Student: A phenylalanine sits in a loop beside a helical stretch of our target, a YCII-related domain-containing protein from Microterricola. How does the starting nanobody approach it?

Target: MSKFAVIYTSPETVESAVSNLSPEEEAASTQAWIEWSSRVGKNLADFGAPLGQGKHVAPSGVTDAPVGVSGYSFIEADSLDEAVAMMDGHPHLMTPGATIQVYEVLAVPGM

Starting nanobody: EVQLVESGGGLVQAGGSLRLSCVASGIRFFFLSAAWYRQPPGNERDWVATIEGARIDYADSVKGRFTVSRDNAKNTLYLQMNSLEPEDTATYYCWDKFKDIWGQGTLVTVSS

Predicted structure:
Amino acid sequence: MSKFAVIYTSPETVESAVSNLSPEEEAASTQAWIEWSSRVGKNLADFGAPLGQGKHVAPSGVTDAPVGVSGYSFIEADSLDEAVAMMDGHPHLMTPGATIQVYEVLAVPGM
Amino acid sequence: EVQLVESGGGLVQAGGSLRLSCVASGIRFFFLSAAWYRQPPGNERDWVATIEGARIDYADSVKGRFTVSRDNAKNTLYLQMNSLEPEDTATYYCWDKFKDIWGQGTLVTVSS
């Protein structure tokens, strides 16, 4: 069983997306996240969190990060294909333009 | 702004039960990632249980005796405490992770 980073992306900030939700829409979103986490069950290593505005750090300097990455989770699965299958019906994907990137967490050689 | 208010504490004899409530004040607040902590008299605050989505984790000292649940229609997080022991005596606090807010606490006293 391997660990996978689940990276949530969206064309708008979390604050912008949330500011337009009615209380009923927020409740429905919360319930969909609860249901997703129930389907992943014991394989949910870290529920994760939404992420705010980031910084881009380079040798040339520091700037605001491009809007895109909006949150994360960590899951366990036997393969990348199984980790991707766990994204089926994921509440994040109900937001227009939102996507999910799934990456295997690699072991460091010699550990 | 949003406030969390714990209630349901009181004096109970060993072996008894209590249910604590943590109610969020009336706005766009739904418990998604939250926890219960307790502070025994004269001691540091100890972790009791965490609920994140459908995932629930308990401290070893309360596992099997305490149950966390939520009712988001009522903006409420619950802690059901069974088989209470004198060492469970503490002020109990709820905490919401994403908003980083704490309730004011409710005192539980377990007598022998």

Tutor: That is target Phe47, numbering each chain sequentially rather than by an antibody scheme. Binder Leu32 in CDR1, Glu52 in CDR2 and Phe98 in CDR3 gather around it. Every structure and binding effect here comes from computation, not measurement. Each trial alters the template, meaning the best binder so far, and is compared with it.

Student: The first swap is Phe98 to Ile. The ring lies against target Phe47, Ala49 and Pro50. Does the variant hold on more tightly?

Tutor: Seemingly not; its predicted grip loosens. Ile98 reaches only Pro50, and binder Arg55 loses a hydrogen bond to target Ala45. The broad ring probably spans this loop better.

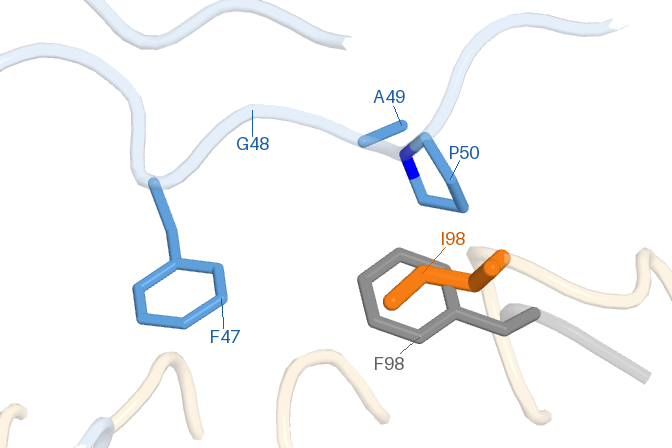
Phe98 to Ile near target Phe47, Ala49 and Pro50, with the old side chain gray, the new one orange and target residues blue. In every panel, a dashed line is a polar contact in that particular model; the text follows the consensus of the predictions, so the two can differ.

Student: Ala54 in CDR2 touches target Ser37 and Ser38, and its backbone hydrogen-bonds to Ser37. Does Ala54 to Pro undermine that?

Tutor: Yes, predicted binding suffers badly, and no reliable pose emerges. Proline restricts the backbone and lacks an amide hydrogen, either of which could spoil that bond.

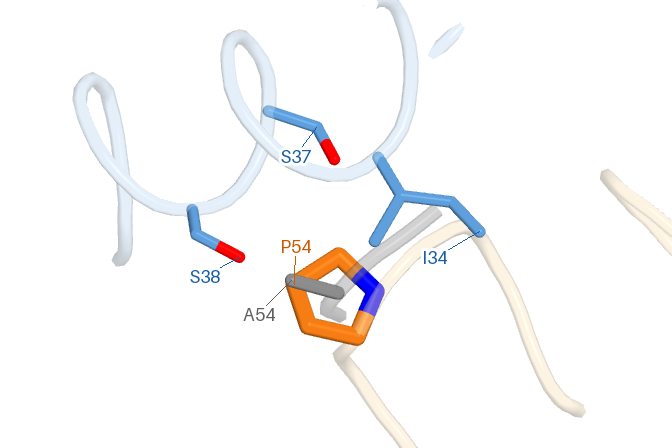
Ala54 to Pro beside target Ile34, Ser37 and Ser38.

Student: How is the favorability of binding affected by Ala54 to Val with Phe29 to Ser, at a CDR1 position lacking steady contact?

Tutor: It is predicted to fall steeply. The binder cannot be placed with confidence, and this trial cannot separate the swaps.

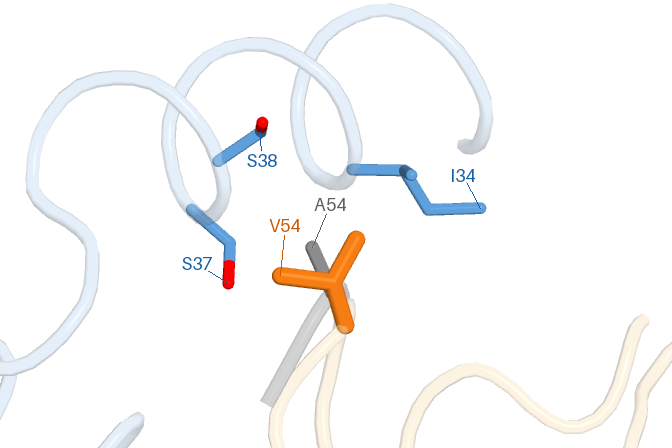
Ala54 to Val beside target Ile34, Ser37 and Ser38.

Student: In CDR1, Phe30 rests on target Glu26, Ala27 and Thr30, and Leu32 on target Thr30, Trp33 and Phe47. Is Phe30 to Met with Leu32 to Phe better or worse?

Tutor: Far worse, by prediction, with no dependable pose. Both positions stay hydrophobic, so shape may matter at one or both.

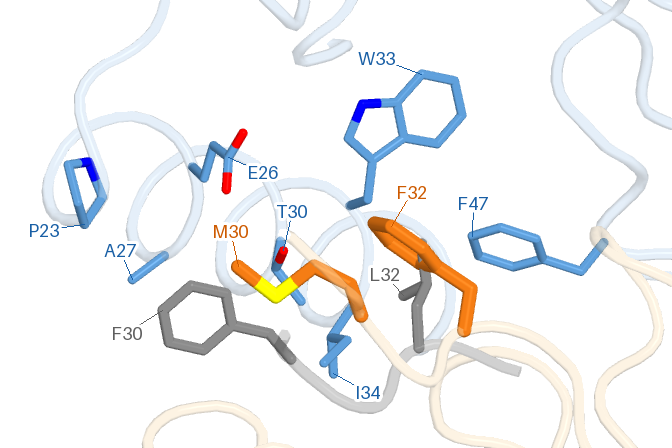
Phe30 to Met and Leu32 to Phe near target Glu26, Thr30, Trp33 and Phe47.

Student: Gly53 in CDR2 only grazes target Ile34, Ser37 and Phe47. Does Gly53 to Lys with Leu32 to Phe tighten the hold?

Tutor: Seemingly not; the modelled hold weakens greatly and the placement is uncertain. Both swaps add bulk near target Phe47, which may crowd the interface.

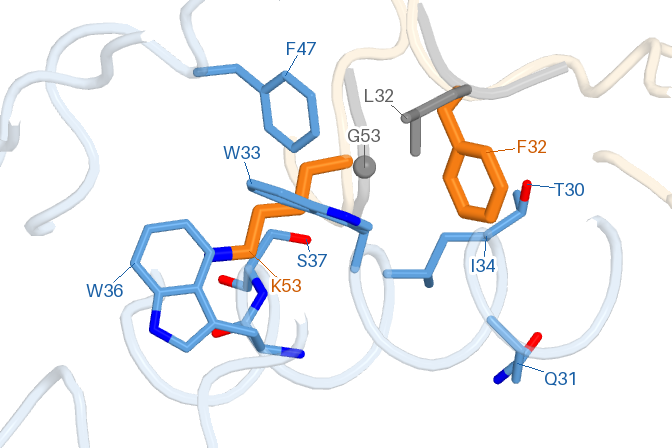
Leu32 to Phe and Gly53 to Lys, laid onto the template's pose, near target Trp33, Ile34 and Phe47.

Student: Lys99 in CDR3 has no regular partner. Does Lys99 to Arg with Ala54 to Val undermine the template?

Tutor: Yes, severely, in the prediction, leaving no trustworthy pose. Valine's branching beside the target helix is a suspect, but it is not isolated here.

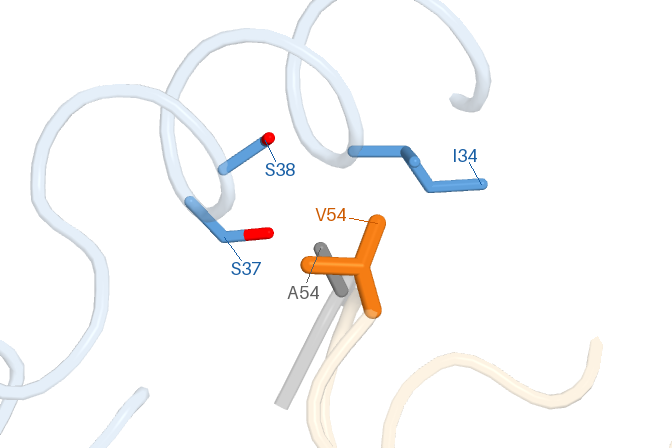
Ala54 to Val beside target Ile34, Ser37 and Ser38.

Student: What does Phe30 to Tyr, adding a hydroxyl to the ring on the target helix, do to favorability?

Tutor: It is computed to stay about the same, and the template is kept. Tyr30 makes no steady contact, which suggests the original ring's packing contributes little.

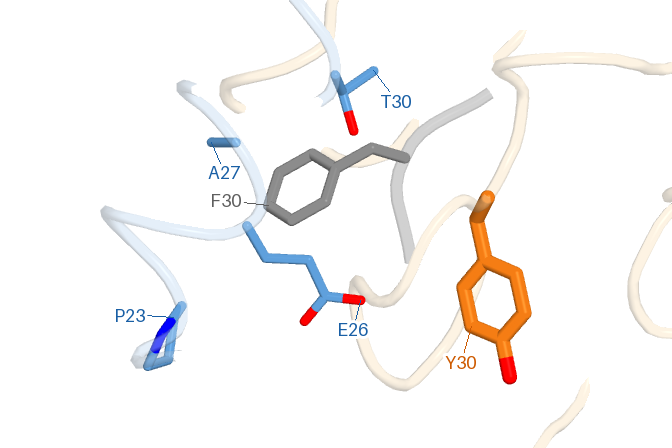
Phe30 to Tyr near target Glu26, Ala27 and Thr30.

Student: Arg28 in CDR1 forms a salt bridge with target Glu26 and hydrogen-bonds to the backbone of target Val18 and Leu21. Tell me how Arg28 to Ile with Ala54 to Phe compares.

Tutor: Predicted binding is far worse, with no clear pose. Isoleucine cannot make those polar bonds, and phenylalanine is much larger than alanine; either could be responsible.

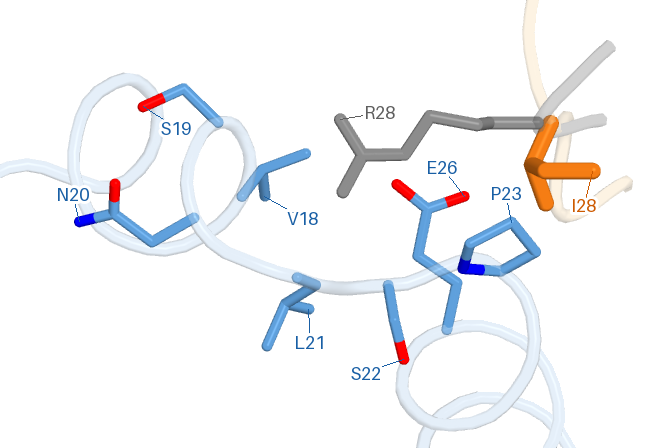
Arg28 to Ile near target Val18, Leu21 and Glu26.

Student: Phe31 in CDR1 just brushes target Thr30. Does Phe31 to Met with Gly53 to Asp grip more tightly?

Tutor: Seemingly not; the expected grip is far looser and the pose unresolved. A charge near hydrophobic target Ile34 and Phe47 could be costly, though losing the ring might also unsettle CDR1.

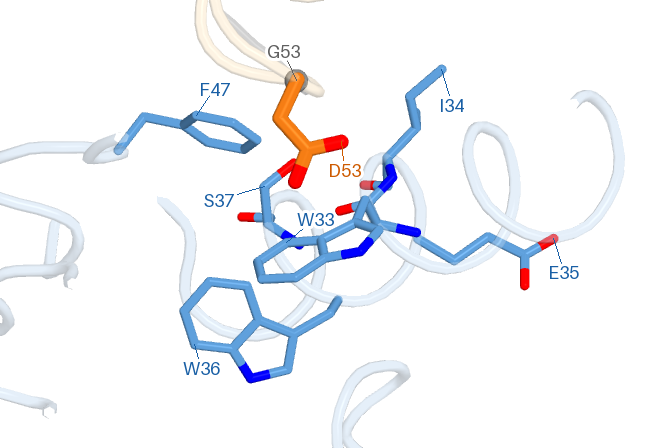
Gly53 to Asp, laid onto the template's pose, near target Ile34, Ser37 and Phe47.

Student: Does Arg28 to His with Leu32 to Asn undermine what the salt bridge and leucine packing achieve?

Tutor: Yes, modelled binding drops sharply, without a credible pose. Histidine is shorter than arginine and mostly neutral, while asparagine brings a polar group to an aromatic patch. Both plausibly hurt.

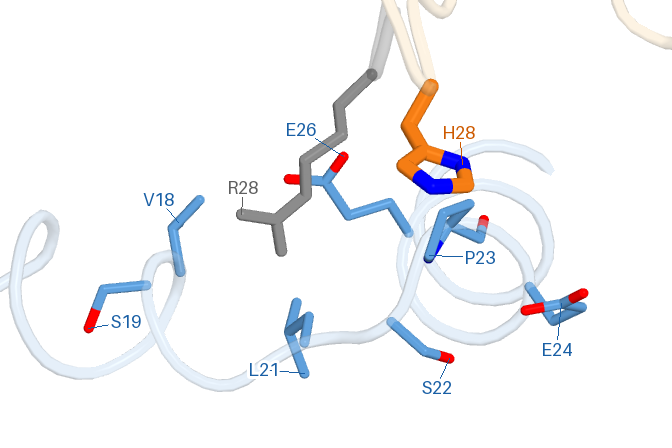
Arg28 to His, laid onto the template's pose, near target Val18, Leu21 and Glu26.

Student: How does Arg28 to Thr alone, at that same salt bridge, affect favorability?

Tutor: It goes down in the prediction. Thr28 touches and hydrogen-bonds to target Glu26, but the salt bridge and backbone bonds vanish, and binder Phe30 leaves target Ala27. Arginine's reach and charge both seem useful.

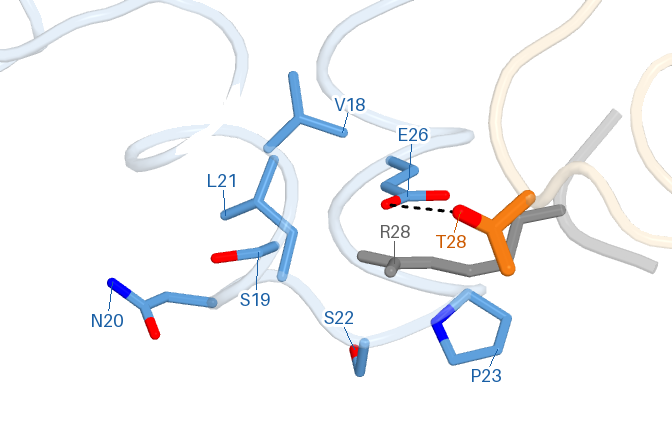
Arg28 to Thr near target Val18, Leu21 and Glu26.

Student: And Arg28 to Thr with Ala54 to Val, beside the target serines: better or worse than the template?

Tutor: Worse, as computed. Thr28 only skims target Ala27, binder Ile27 gains target Pro23, and binder Phe30 loses target Glu26. Val54 keeps alanine's contacts, so valine can fit, and the missing arginine may be explanation enough.

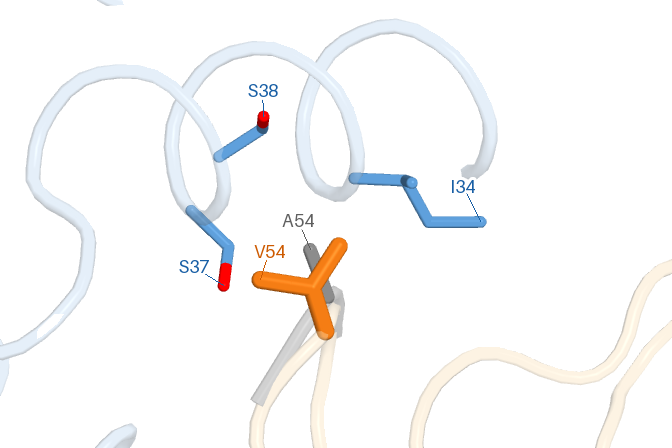
Ala54 to Val beside target Ile34, Ser37 and Ser38.

Student: Does Leu32 to Val, against target Thr30, Trp33 and Phe47, give a firmer hold?

Tutor: Seemingly not; the predicted hold is much weaker, and no pose is convincing. Valine is probably too short to fill the space by those rings.

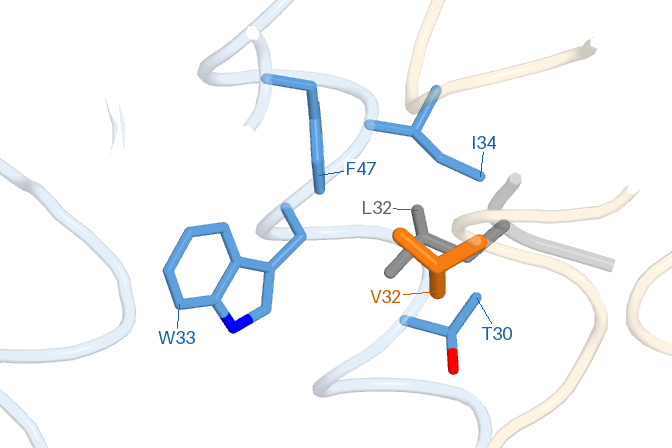
Leu32 to Val near target Thr30, Trp33 and Phe47.

Student: Does going larger at that patch, with Leu32 to Phe alone, undermine the template?

Tutor: Yes, heavily, by prediction, again without a reliable placement. With smaller and larger hydrophobic residues both faring poorly, the patch appears to suit leucine's particular shape.

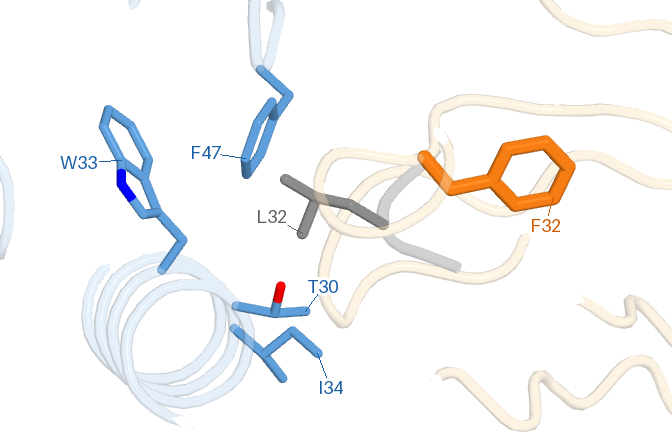
Leu32 to Phe near target Thr30, Trp33 and Phe47.

Student: Arg55 in CDR2 hydrogen-bonds to the backbone of target Leu44 and Ala45, while Ile27 in CDR1 has no steady contact. How do Arg55 to Leu and Ile27 to Thr together affect favorability?

Tutor: It is predicted to go up, and both swaps enter the template. Leu55 nestles against target Gly41 and Leu44, while Thr27 has no steady partner. Nonpolar packing may suit this loop better than hydrogen bonds that compete with water, though neither swap can be credited alone.

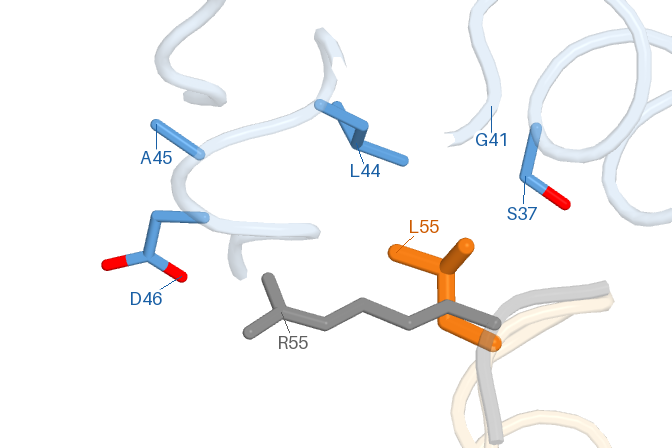
Arg55 to Leu near target Gly41, Leu44 and Ala45.

Student: In this template, Ala54 bonds to target Ser37 and touches Ser38, and binder Ala34 in CDR1 makes no steady contact. Is Ala34 to Ile with Ala54 to Val better or worse?

Tutor: Far worse, in the model. Val54 keeps the bond and touches both serines, and binder Ile34 finds no partner. The pose shifts, however, and binder Phe30 loses target Glu26. Added bulk may reseat the loops, but the contacts hardly explain so large a drop.

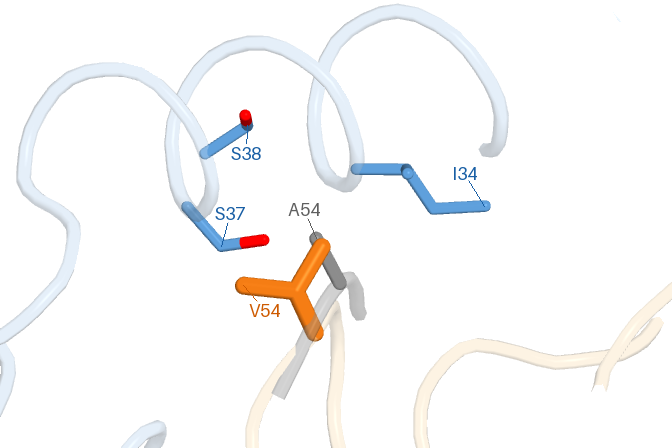
Ala54 to Val beside target Ile34, Ser37 and Ser38.

Student: Does Gly53 to Ala, where glycine only grazes the target, strengthen the grip?

Tutor: Seemingly not; the computed grip loosens. Yet Ala53 presses on target Ile34 and Phe47, and binder Ala54 regains packing with target Ser37. The contacts do not explain the loss; perhaps the loop needs glycine's backbone freedom.

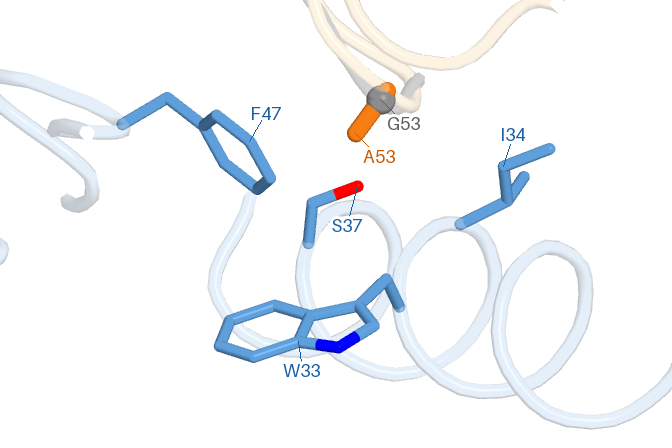
Gly53 to Ala near target Ile34, Ser37 and Phe47.

Student: Phe30 and Leu32 of the binder both lean on the helix around target Thr30. Does Phe30 to Arg with Leu32 to Gln undermine that?

Tutor: Yes, expected binding falls a long way, and the pose is undetermined. Losing leucine is the likelier cause, given its single swaps, though arginine may contribute.

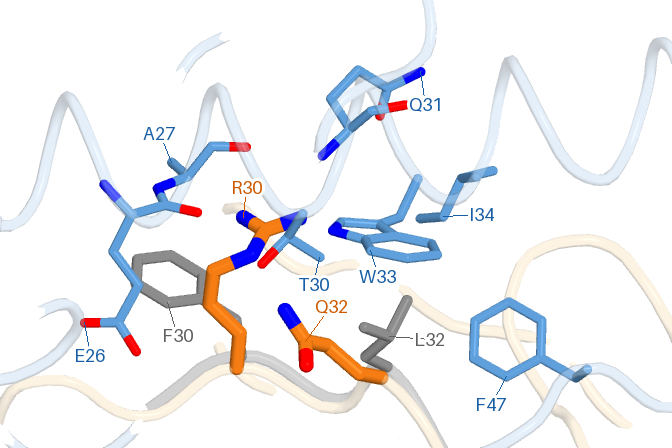
Phe30 to Arg and Leu32 to Gln, laid onto the template's pose, near target Glu26, Thr30, Trp33 and Phe47.

Student: How does favorability respond to Phe29 to Ser alone, replacing a ring with no steady target contact?

Tutor: It rises in the prediction, and the swap is kept. Ser29 sits against target Glu26, forms a backbone hydrogen bond with it, and also hydrogen-bonds to target Thr30. Binder Thr27 now meets target Pro23, binder Ala54 packs against target Ser37, and framework Asn72 bonds to target Gln31, while binder Phe30 gives up its helix contacts. A small polar residue probably lets CDR1 settle differently. That points to valine, or the combination, in the earlier pairing with Ala54 to Val, although the template differed.

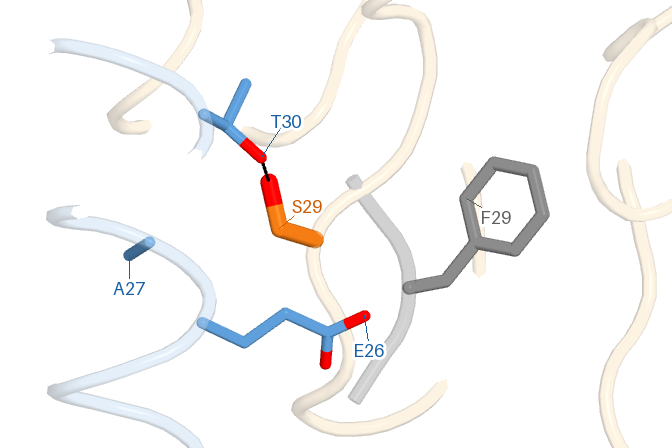
Phe29 to Ser near target Glu26, Ala27 and Thr30.

Student: Which design comes out best overall?

Tutor: The one carrying Ile27 to Thr, Phe29 to Ser and Arg55 to Leu. It is predicted to bind far better than the start, with a confidently modelled interface.

Final nanobody: EVQLVESGGGLVQAGGSLRLSCVASGTRSFFLSAAWYRQPPGNERDWVATIEGALIDYADSVKGRFTVSRDNAKNTLYLQMNSLEPEDTATYYCWDKFKDIWGQGTLVTVSS

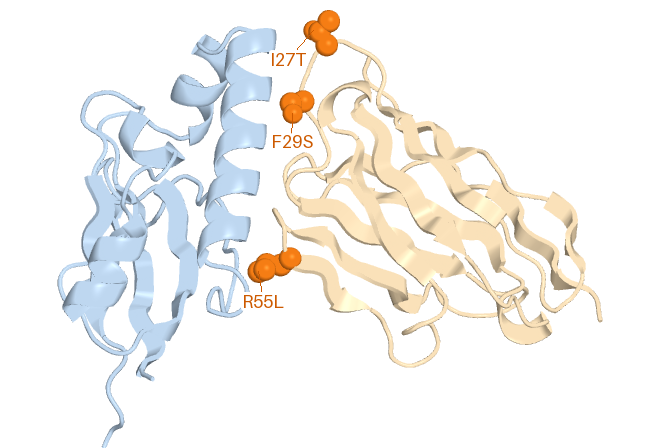
The final complex, with the target pale blue, the binder pale orange and side chains that differ from the start as orange spheres.

Student: So what does this target want from a binder?

Tutor: The predictions favor a closely fitted hydrophobic center: leucine at binder position 32 against target Thr30, Trp33 and Phe47, and a broad ring at 98 across target Phe47, Ala49 and Pro50. Binder Glu52 on target Phe47 and framework Arg70 on target Ile34 add packing, though neither is varied. In CDR2, they favor glycine at 53, alanine at 54 with its backbone bond to target Ser37, and, on the evidence of a paired swap, leucine at 55 against target Leu44.

Around target Glu26 they favor polar partners. Binder Arg28 and Lys99 form salt bridges with it in the final model, Ser29 adds hydrogen bonds, and nearby Thr27 rests on target Pro23. Binder Phe30's packing looks dispensable. The predictions argue against resizing Leu32 or making it polar, shortening Arg28, trading Phe98 for isoleucine, enlarging Gly53, and putting proline, or probably extra bulk, at 54.